# Antibody Fv Variants Against a Halobacterial Output Domain

The target is a halobacterial output domain-containing protein from Acidimicrobiales.

Target sequence: MRWETRPMARSSQRDDLETVTLRLPASRPVGDLPRVGLASLLRIHRIEPSEIGDLASSLQEMAAEMTGAGSDVVIDYRVSASEVAIDLTGDGRTLRISAPRS

Starting Fv: VH: QVQLVQSGAEVKKPGASVKVSCKASGYTFTNSNMHWVRQAPGQGLEWMGYITIQYGWTKYAQNFQDRVTMTRDTSISTAYMELSRLRSDDTAVYYCARRPLFGVEGGFDYWGQGTTVTVSS VL: DIVMSQSPSSLSASVGDRVTITCKSSQSLLDPLFGGNLLAWYQQKPGKSPKLLIYWASKLQSGVPDRFSGSGSGTDFTLTISSLQPEDFATYYCQQRRGPTTFGQGTKLEIK

Backbone model:
Amino acid sequence: MRWETRPMARSSQRDDLETVTLRLPASRPVGDLPRVGLASLLRIHRIEPSEIGDLASSLQEMAAEMTGAGSDVVIDYRVSASEVAIDLTGDGRTLRISAPRS
Amino acid sequence: QVQLVQSGAEVKKPGASVKVSCKASGYTFTNSNMHWVRQAPGQGLEWMGYITIQYGWTKYAQNFQDRVTMTRDTSISTAYMELSRLRSDDTAVYYCARRPLFGVEGGFDYWGQGTTVTVSS
Amino acid sequence: DIVMSQSPSSLSASVGDRVTITCKSSQSLLDPLFGGNLLAWYQQKPGKSPKLLIYWASKLQSGVPDRFSGSGSGTDFTLTISSLQPEDFATYYCQQRRGPTTFGQGTKLEIK
């Protein structure tokens, strides 16, 4: 009989240094806000935009589609040592898009 | 190996519909969107629209808005494009093309082999 | 709609030649928030599907030989093949992704 203990994550797993949340109501045009949020985080973390390819375009298209379909959208931006990740939540569903950091 | 395999050639009469399939393998199907592009004989590439694989949401080019339907079945990793009320000028090769949602790639990185649709009376 | 215009429509060249193909857009393809140009280049051989060569105007797709390069910004873009090989005879297309995507009309590169 053996036990495996999994230590609970503590301060050494803080590779998500910043999480920003943006809420877009379906009643208003989305505009450029999703991309502005991403651009701000790239600057804070000193990430070159070329490192994330089409993530900004993917984000904008999906946010506009969700609000155009009548759903409020919540966007969670996450930056870690290994990736830039974005969760879009609308109508009880969540889509995750990401780009690895090199 | 990323692969997109399309259904075989079709011959149709004006007024009919065609449904082209595109089966994906070698990657997680929901990690990309699927675009459809056609090419008439001797002509360039014409974008028709896309479907988001994860949500099933679509955006169609204006010229196709009232005639095209794009769907997908995630259980068999397959996307579909259906074009209705066919005309002779819909004769073309129809391609599916992947746009990844993840990574740094900035275009349509993998394409199906094409499906020839011929519309003639 | 952003219109993409390629030049020339066709050209003939010999193996070993340096070839340039231009693409002009009716609107700027520069993303003001991120500083990249949303333009791609594709190669298509007869009877085959297109193959991605270049994205973000100048980034080489994985597996593409480094004799291919892309340059330009805003509305004016160039694809260069530094030393033409036999397998490079094909039709080349530019594509914009700043708005709803559109393609240039194509440039056919033929053996001289």

Every structure and binding outcome described here is computed, and none is measured.

## CDR-H2 and CDR-H3

In simulations of the complex, the HC Y55Q design binds less favorably than the starting Fv, which remains the incumbent. (HC and LC mark the binder's heavy and light chains, each numbered sequentially.) HC Y55 lies against target M66, R93 and L95 and hydrogen-bonds to the R93 backbone. The glutamine cannot be placed reliably, but it presumably offers less packing surface than the ring.

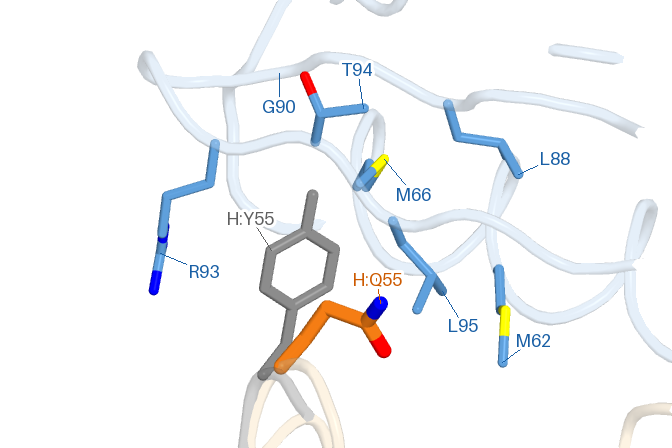
HC Y55Q laid onto the incumbent's pose near target M66, R93 and L95, with the old side chain gray, the new one orange and target residues blue. In every panel, a dashed line is a polar contact in that particular model; the discussion ignores those that don't recur across predictions.

The next replacement is HC F102I, and predicted binding is about unchanged. The phenylalanine rests on target R96, I97 and S98, whereas isoleucine reaches only S98. The ring's extra reach seems to add little in this pose. The incumbent keeps HC F102.

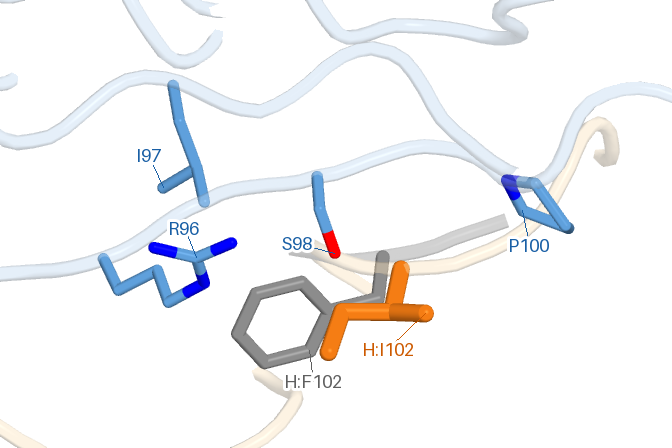
HC F102I beside target R96, I97 and S98.

Given HC W57E and HC R99H, the design is expected to fall far short of the incumbent. HC W57 covers target E65, M66 and A69, while HC R99 hydrogen-bonds to target S58 and forms a salt bridge with E61. The new arrangement is uncertain, but adding an acid and removing a positive charge probably suits this acidic helix poorly.

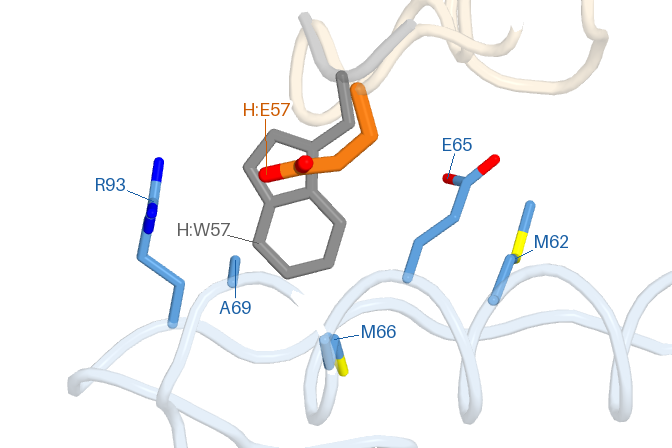
HC W57E laid onto the incumbent's pose near target E65, M66 and A69.

By the model's reckoning, HC P100Y with HC V104D makes a weaker binder than the incumbent. HC P100 only grazes target S58, and HC V104 leans on target I52. Neither new residue has a dependable position. The cost could come from losing proline's restraint on the loop, or from setting a charge against isoleucine.

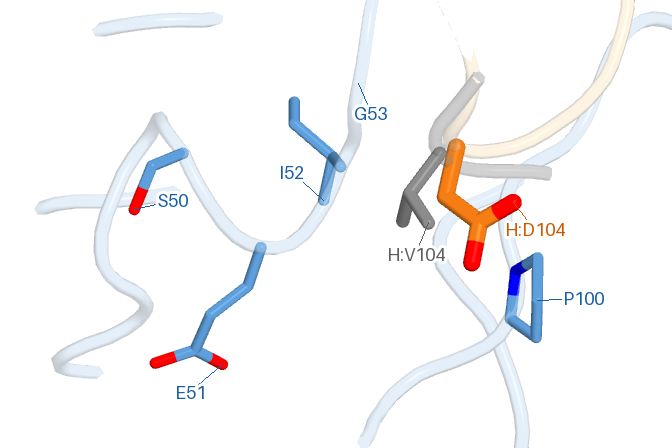
HC V104D near target E51, I52 and G53.

## CDR-L1 and the heavy-chain loops

The predicted effect of HC L101N with LC L33F on affinity is strongly detrimental. In the incumbent, HC L101 meets target M62 and I97, and LC L33 meets target R35 and V36. Asparagine may be too polar for the first patch, or phenylalanine too bulky for the second, but no reliable structure settles the question.

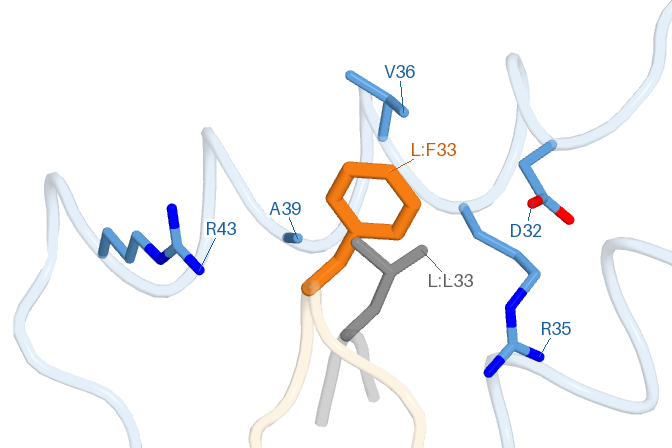
LC L33F near target R35, V36 and A39.

When you put HC E105I and LC F34Y into the binder, predicted affinity rises, and this design becomes the incumbent. HC E105 merely brushes target D54, a like charge, whereas isoleucine settles against target S50 and G53. LC Y34 keeps the ring's packing with target R35, A39, L42, P49 and A56, loses L38, and hydrogen-bonds to the backbone of R35 and A39.

The pose also shifts. HC Y50 moves its hydrogen bond from target E65 to E61, and HC W57 gains target M62. HC Y55 leaves target M66 and bonds to the R96 backbone, while HC Q54 loses target L95. Relief of charge repulsion may help, but neither replacement can be credited alone.

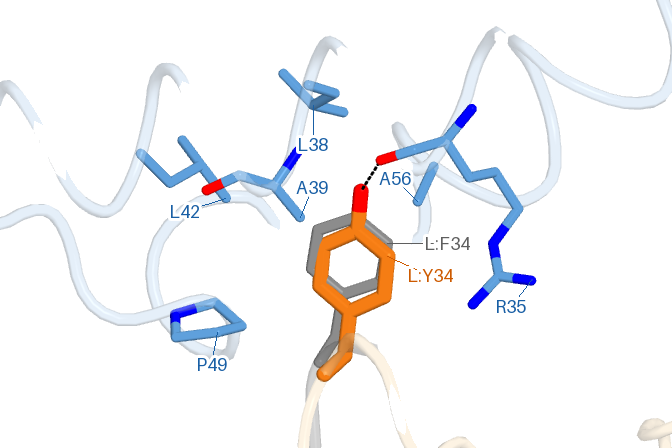
LC F34Y among target R35, A39, L42, P49 and A56.

Simulated with the target, the LC D31M design binds far less favorably than the new incumbent. LC D31 forms a salt bridge with target R35. Methionine's placement is unresolved, but a neutral side chain cannot keep that pairing, which likely explains the drop.

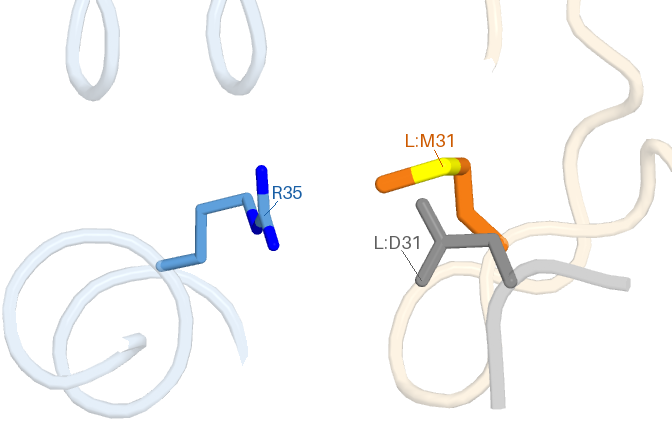
LC D31M beside target R35.

HC F102Y and LC D31M are made together, and the computed outcome is a steep decline. In the shifted pose, HC F102 touches target A99 and P100, and LC D31 pairs with target R35. The new contacts are uncertain. Since LC D31M is already very costly alone, we learn little about the tyrosine.

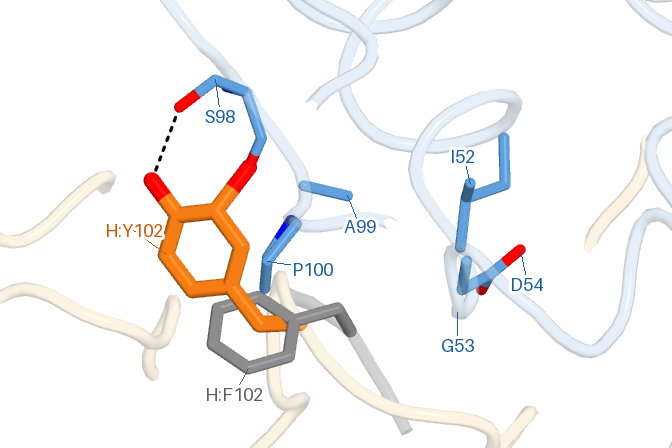
HC F102Y near target S98, A99 and P100.

With HC Y55H and HC L101D, the design is expected to trail the incumbent by a wide margin. HC Y55 contacts target L95 and the R96 backbone, and HC L101 now shares a backbone hydrogen bond with target D54. No trustworthy pose emerges. Histidine may cover less surface, and aspartate may be repelled by target D54.

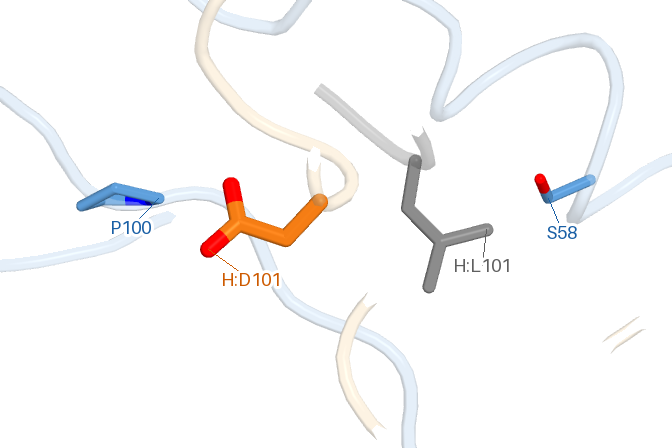
HC L101D near target S58 and P100.

The model rates HC Y55W with LC L33W as a much weaker binder than the incumbent. The original residues sit against target L95 and R96, and target R35 and V36, respectively. Neither tryptophan is placed with confidence, so crowding at one or both sites is only a plausible explanation.

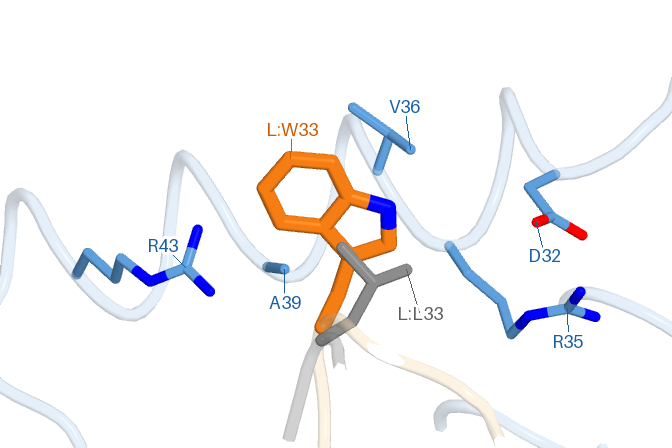
LC L33W near target R35, V36 and A39.

## CDR-H3 and the target loop around G53

For HC R99Q with LC Y34F, the computed effect on affinity is beneficial, and both replacements carry forward. HC R99 has salt bridges to target D54 and E61, while glutamine simply rests against D54. Back as phenylalanine, LC residue 34 gives up its hydrogen bonds, keeps its packing and adds target I52.

Elsewhere, HC N33 gains a hydrogen bond to target S58, and the backbones of HC P100 and HC G103 bond to those of target D54 and E51, respectively. A closer fit of CDR-H3 may outweigh the lost polar contacts, though the two replacements cannot be separated.

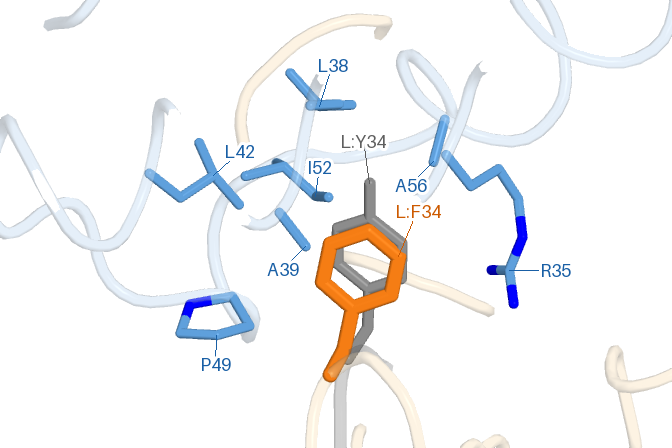
LC Y34F among target A39, L42, P49, I52 and A56.

In simulations, the design with HC Y55S and HC G103N binds far less favorably than this incumbent. HC Y55 lies on target M62 and L95 and bonds to the R96 backbone. HC G103 makes backbone hydrogen bonds with target E51, I52 and G53. The resulting geometry is unclear, but serine probably sacrifices packing, and asparagine may obstruct the close approach that glycine allows.

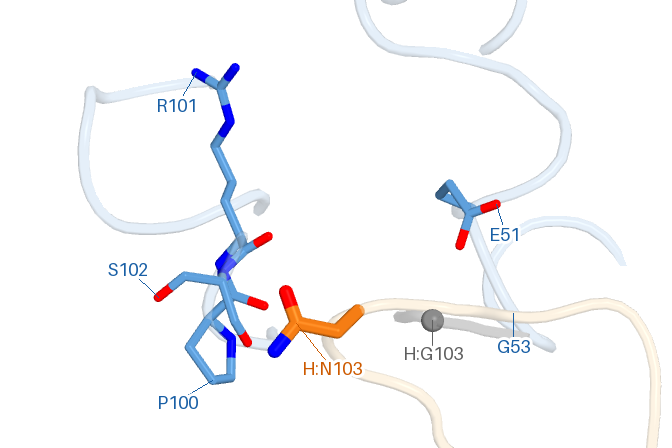
HC G103N laid onto the incumbent's pose near target E51, G53 and P100.

The binder next receives HC Q99R and LC D31Y, and predicted binding declines sharply. HC Q99 contacts target D54, and LC D31 pairs with target R35. Although neither new residue can be located reliably, tyrosine lacks the charge for that salt bridge. The arginine's share of the loss is unknown.

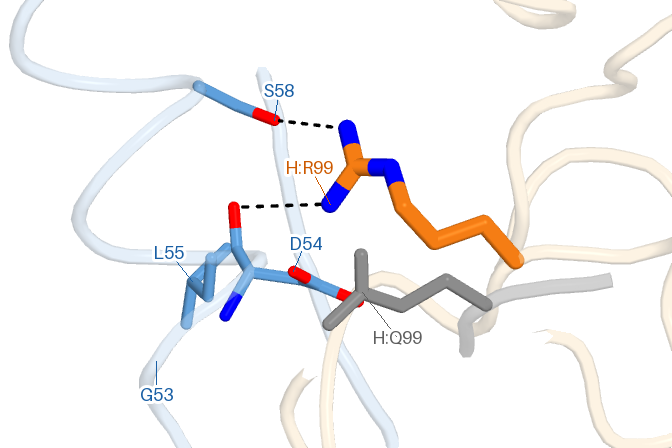
HC Q99R near target D54 and S58.

Given HC I105F and LC D31R, expect binding far below the incumbent's. HC I105 fits against target S50, I52 and G53, with a backbone hydrogen bond to S50. Without a settled pose, we can only infer that the ring may crowd this loop and that arginine repels target R35 where aspartate attracts it.

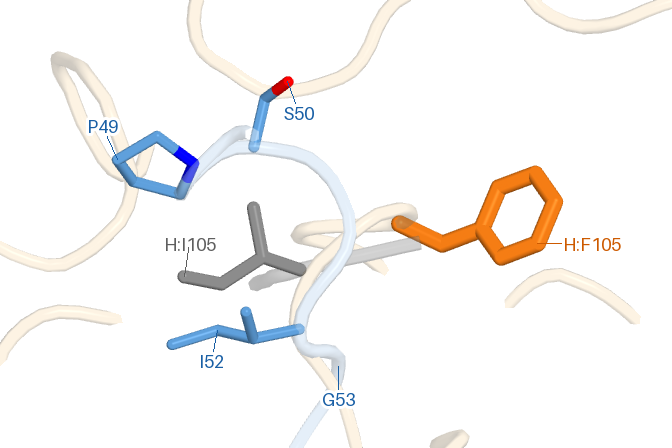
HC I105F laid onto the incumbent's pose near target S50, I52 and G53.

By the model's estimate, HC G103T with LC K59N binds much more weakly than the incumbent. HC G103 bonds to the target backbone from E51 to G53, and LC K59 touches target S50. The new contacts are undetermined. Branched threonine may disturb the backbone pairing, although the glycine has not been replaced on its own.

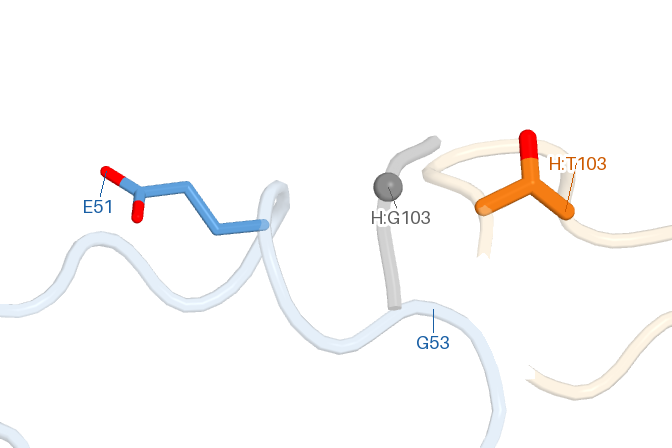
HC G103T beside target E51 and G53.

## CDR-H2, CDR-L1 and the target helices

When you introduce HC T52M, modelled affinity rises, and the design becomes the incumbent. Threonine makes no lasting contact with the target, whereas the longer, flexible methionine reaches target S58 and M62. LC K59 also gains a hydrogen bond to target S50. Here a single replacement earns the credit, probably by filling unused space against the helix.

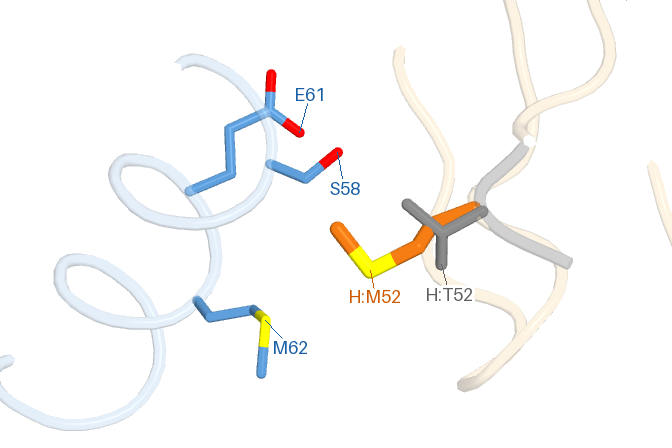
HC T52M near target S58, E61 and M62.

On this background, the predicted effect of LC D31M is detrimental, and the incumbent stands. Methionine lies against target R35 but forms no salt bridge, and LC L33 loses its contact with that arginine. HC M52 trades target S58 for I97, HC W57 trades target L95 for E61, and HC Q99 gains a hydrogen bond to target D54. These adjustments apparently do not repay the lost charge pair.

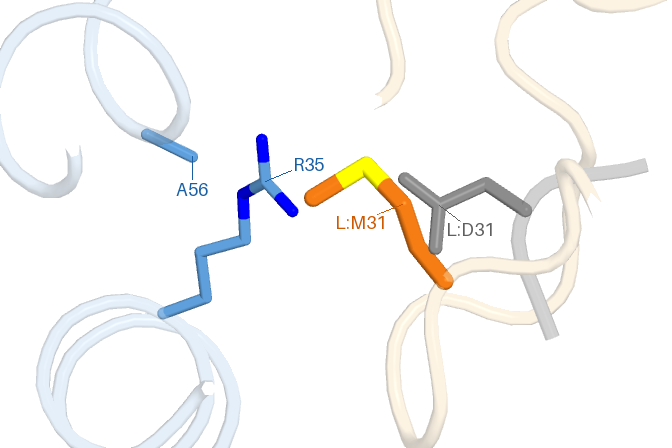
LC D31M near target R35 and A56.

## The whole interface

The best design overall differs from the start by HC T52M, HC R99Q and HC E105I. It is predicted to bind far better than the starting Fv, and its interface is modelled with moderate confidence.

Final Fv: VH: QVQLVQSGAEVKKPGASVKVSCKASGYTFTNSNMHWVRQAPGQGLEWMGYIMIQYGWTKYAQNFQDRVTMTRDTSISTAYMELSRLRSDDTAVYYCARQPLFGVIGGFDYWGQGTTVTVSS VL: DIVMSQSPSSLSASVGDRVTITCKSSQSLLDPLFGGNLLAWYQQKPGKSPKLLIYWASKLQSGVPDRFSGSGSGTDFTLTISSLQPEDFATYYCQQRRGPTTFGQGTKLEIK

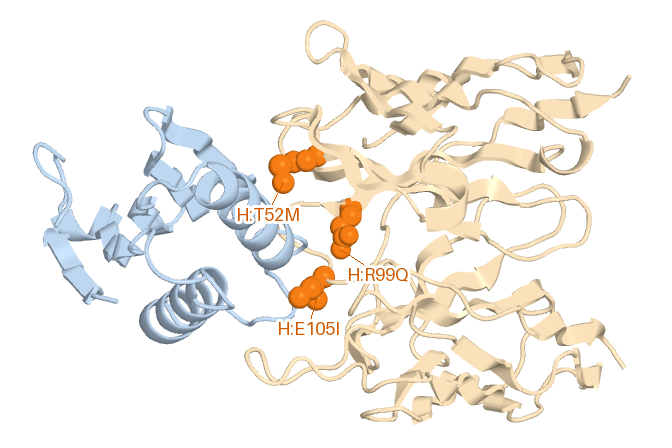
The final complex, with the target pale blue, the binder pale orange and side chains that differ from the start as orange spheres.

The clearest preferences come from single replacements. The predictions favor aspartate at HC-distant LC 31 opposite target R35, tyrosine at HC 55 against target L95, and a long hydrophobic side chain, methionine, at HC 52 reaching target M62. HC 102 tolerates isoleucine, at least in the starting pose.

Paired replacements give more tentative guidance. Along target S50 to D54, the predictions favor glycine at HC 103, isoleucine at HC 105 and neutral glutamine at HC 99. They also favor keeping the nonpolar packing of HC W57, HC L101, LC L33 and LC F34. They argue against removing or reversing the charge at LC 31, placing acids near target D54 or E65, and adding bulk at LC 33 or HC 103.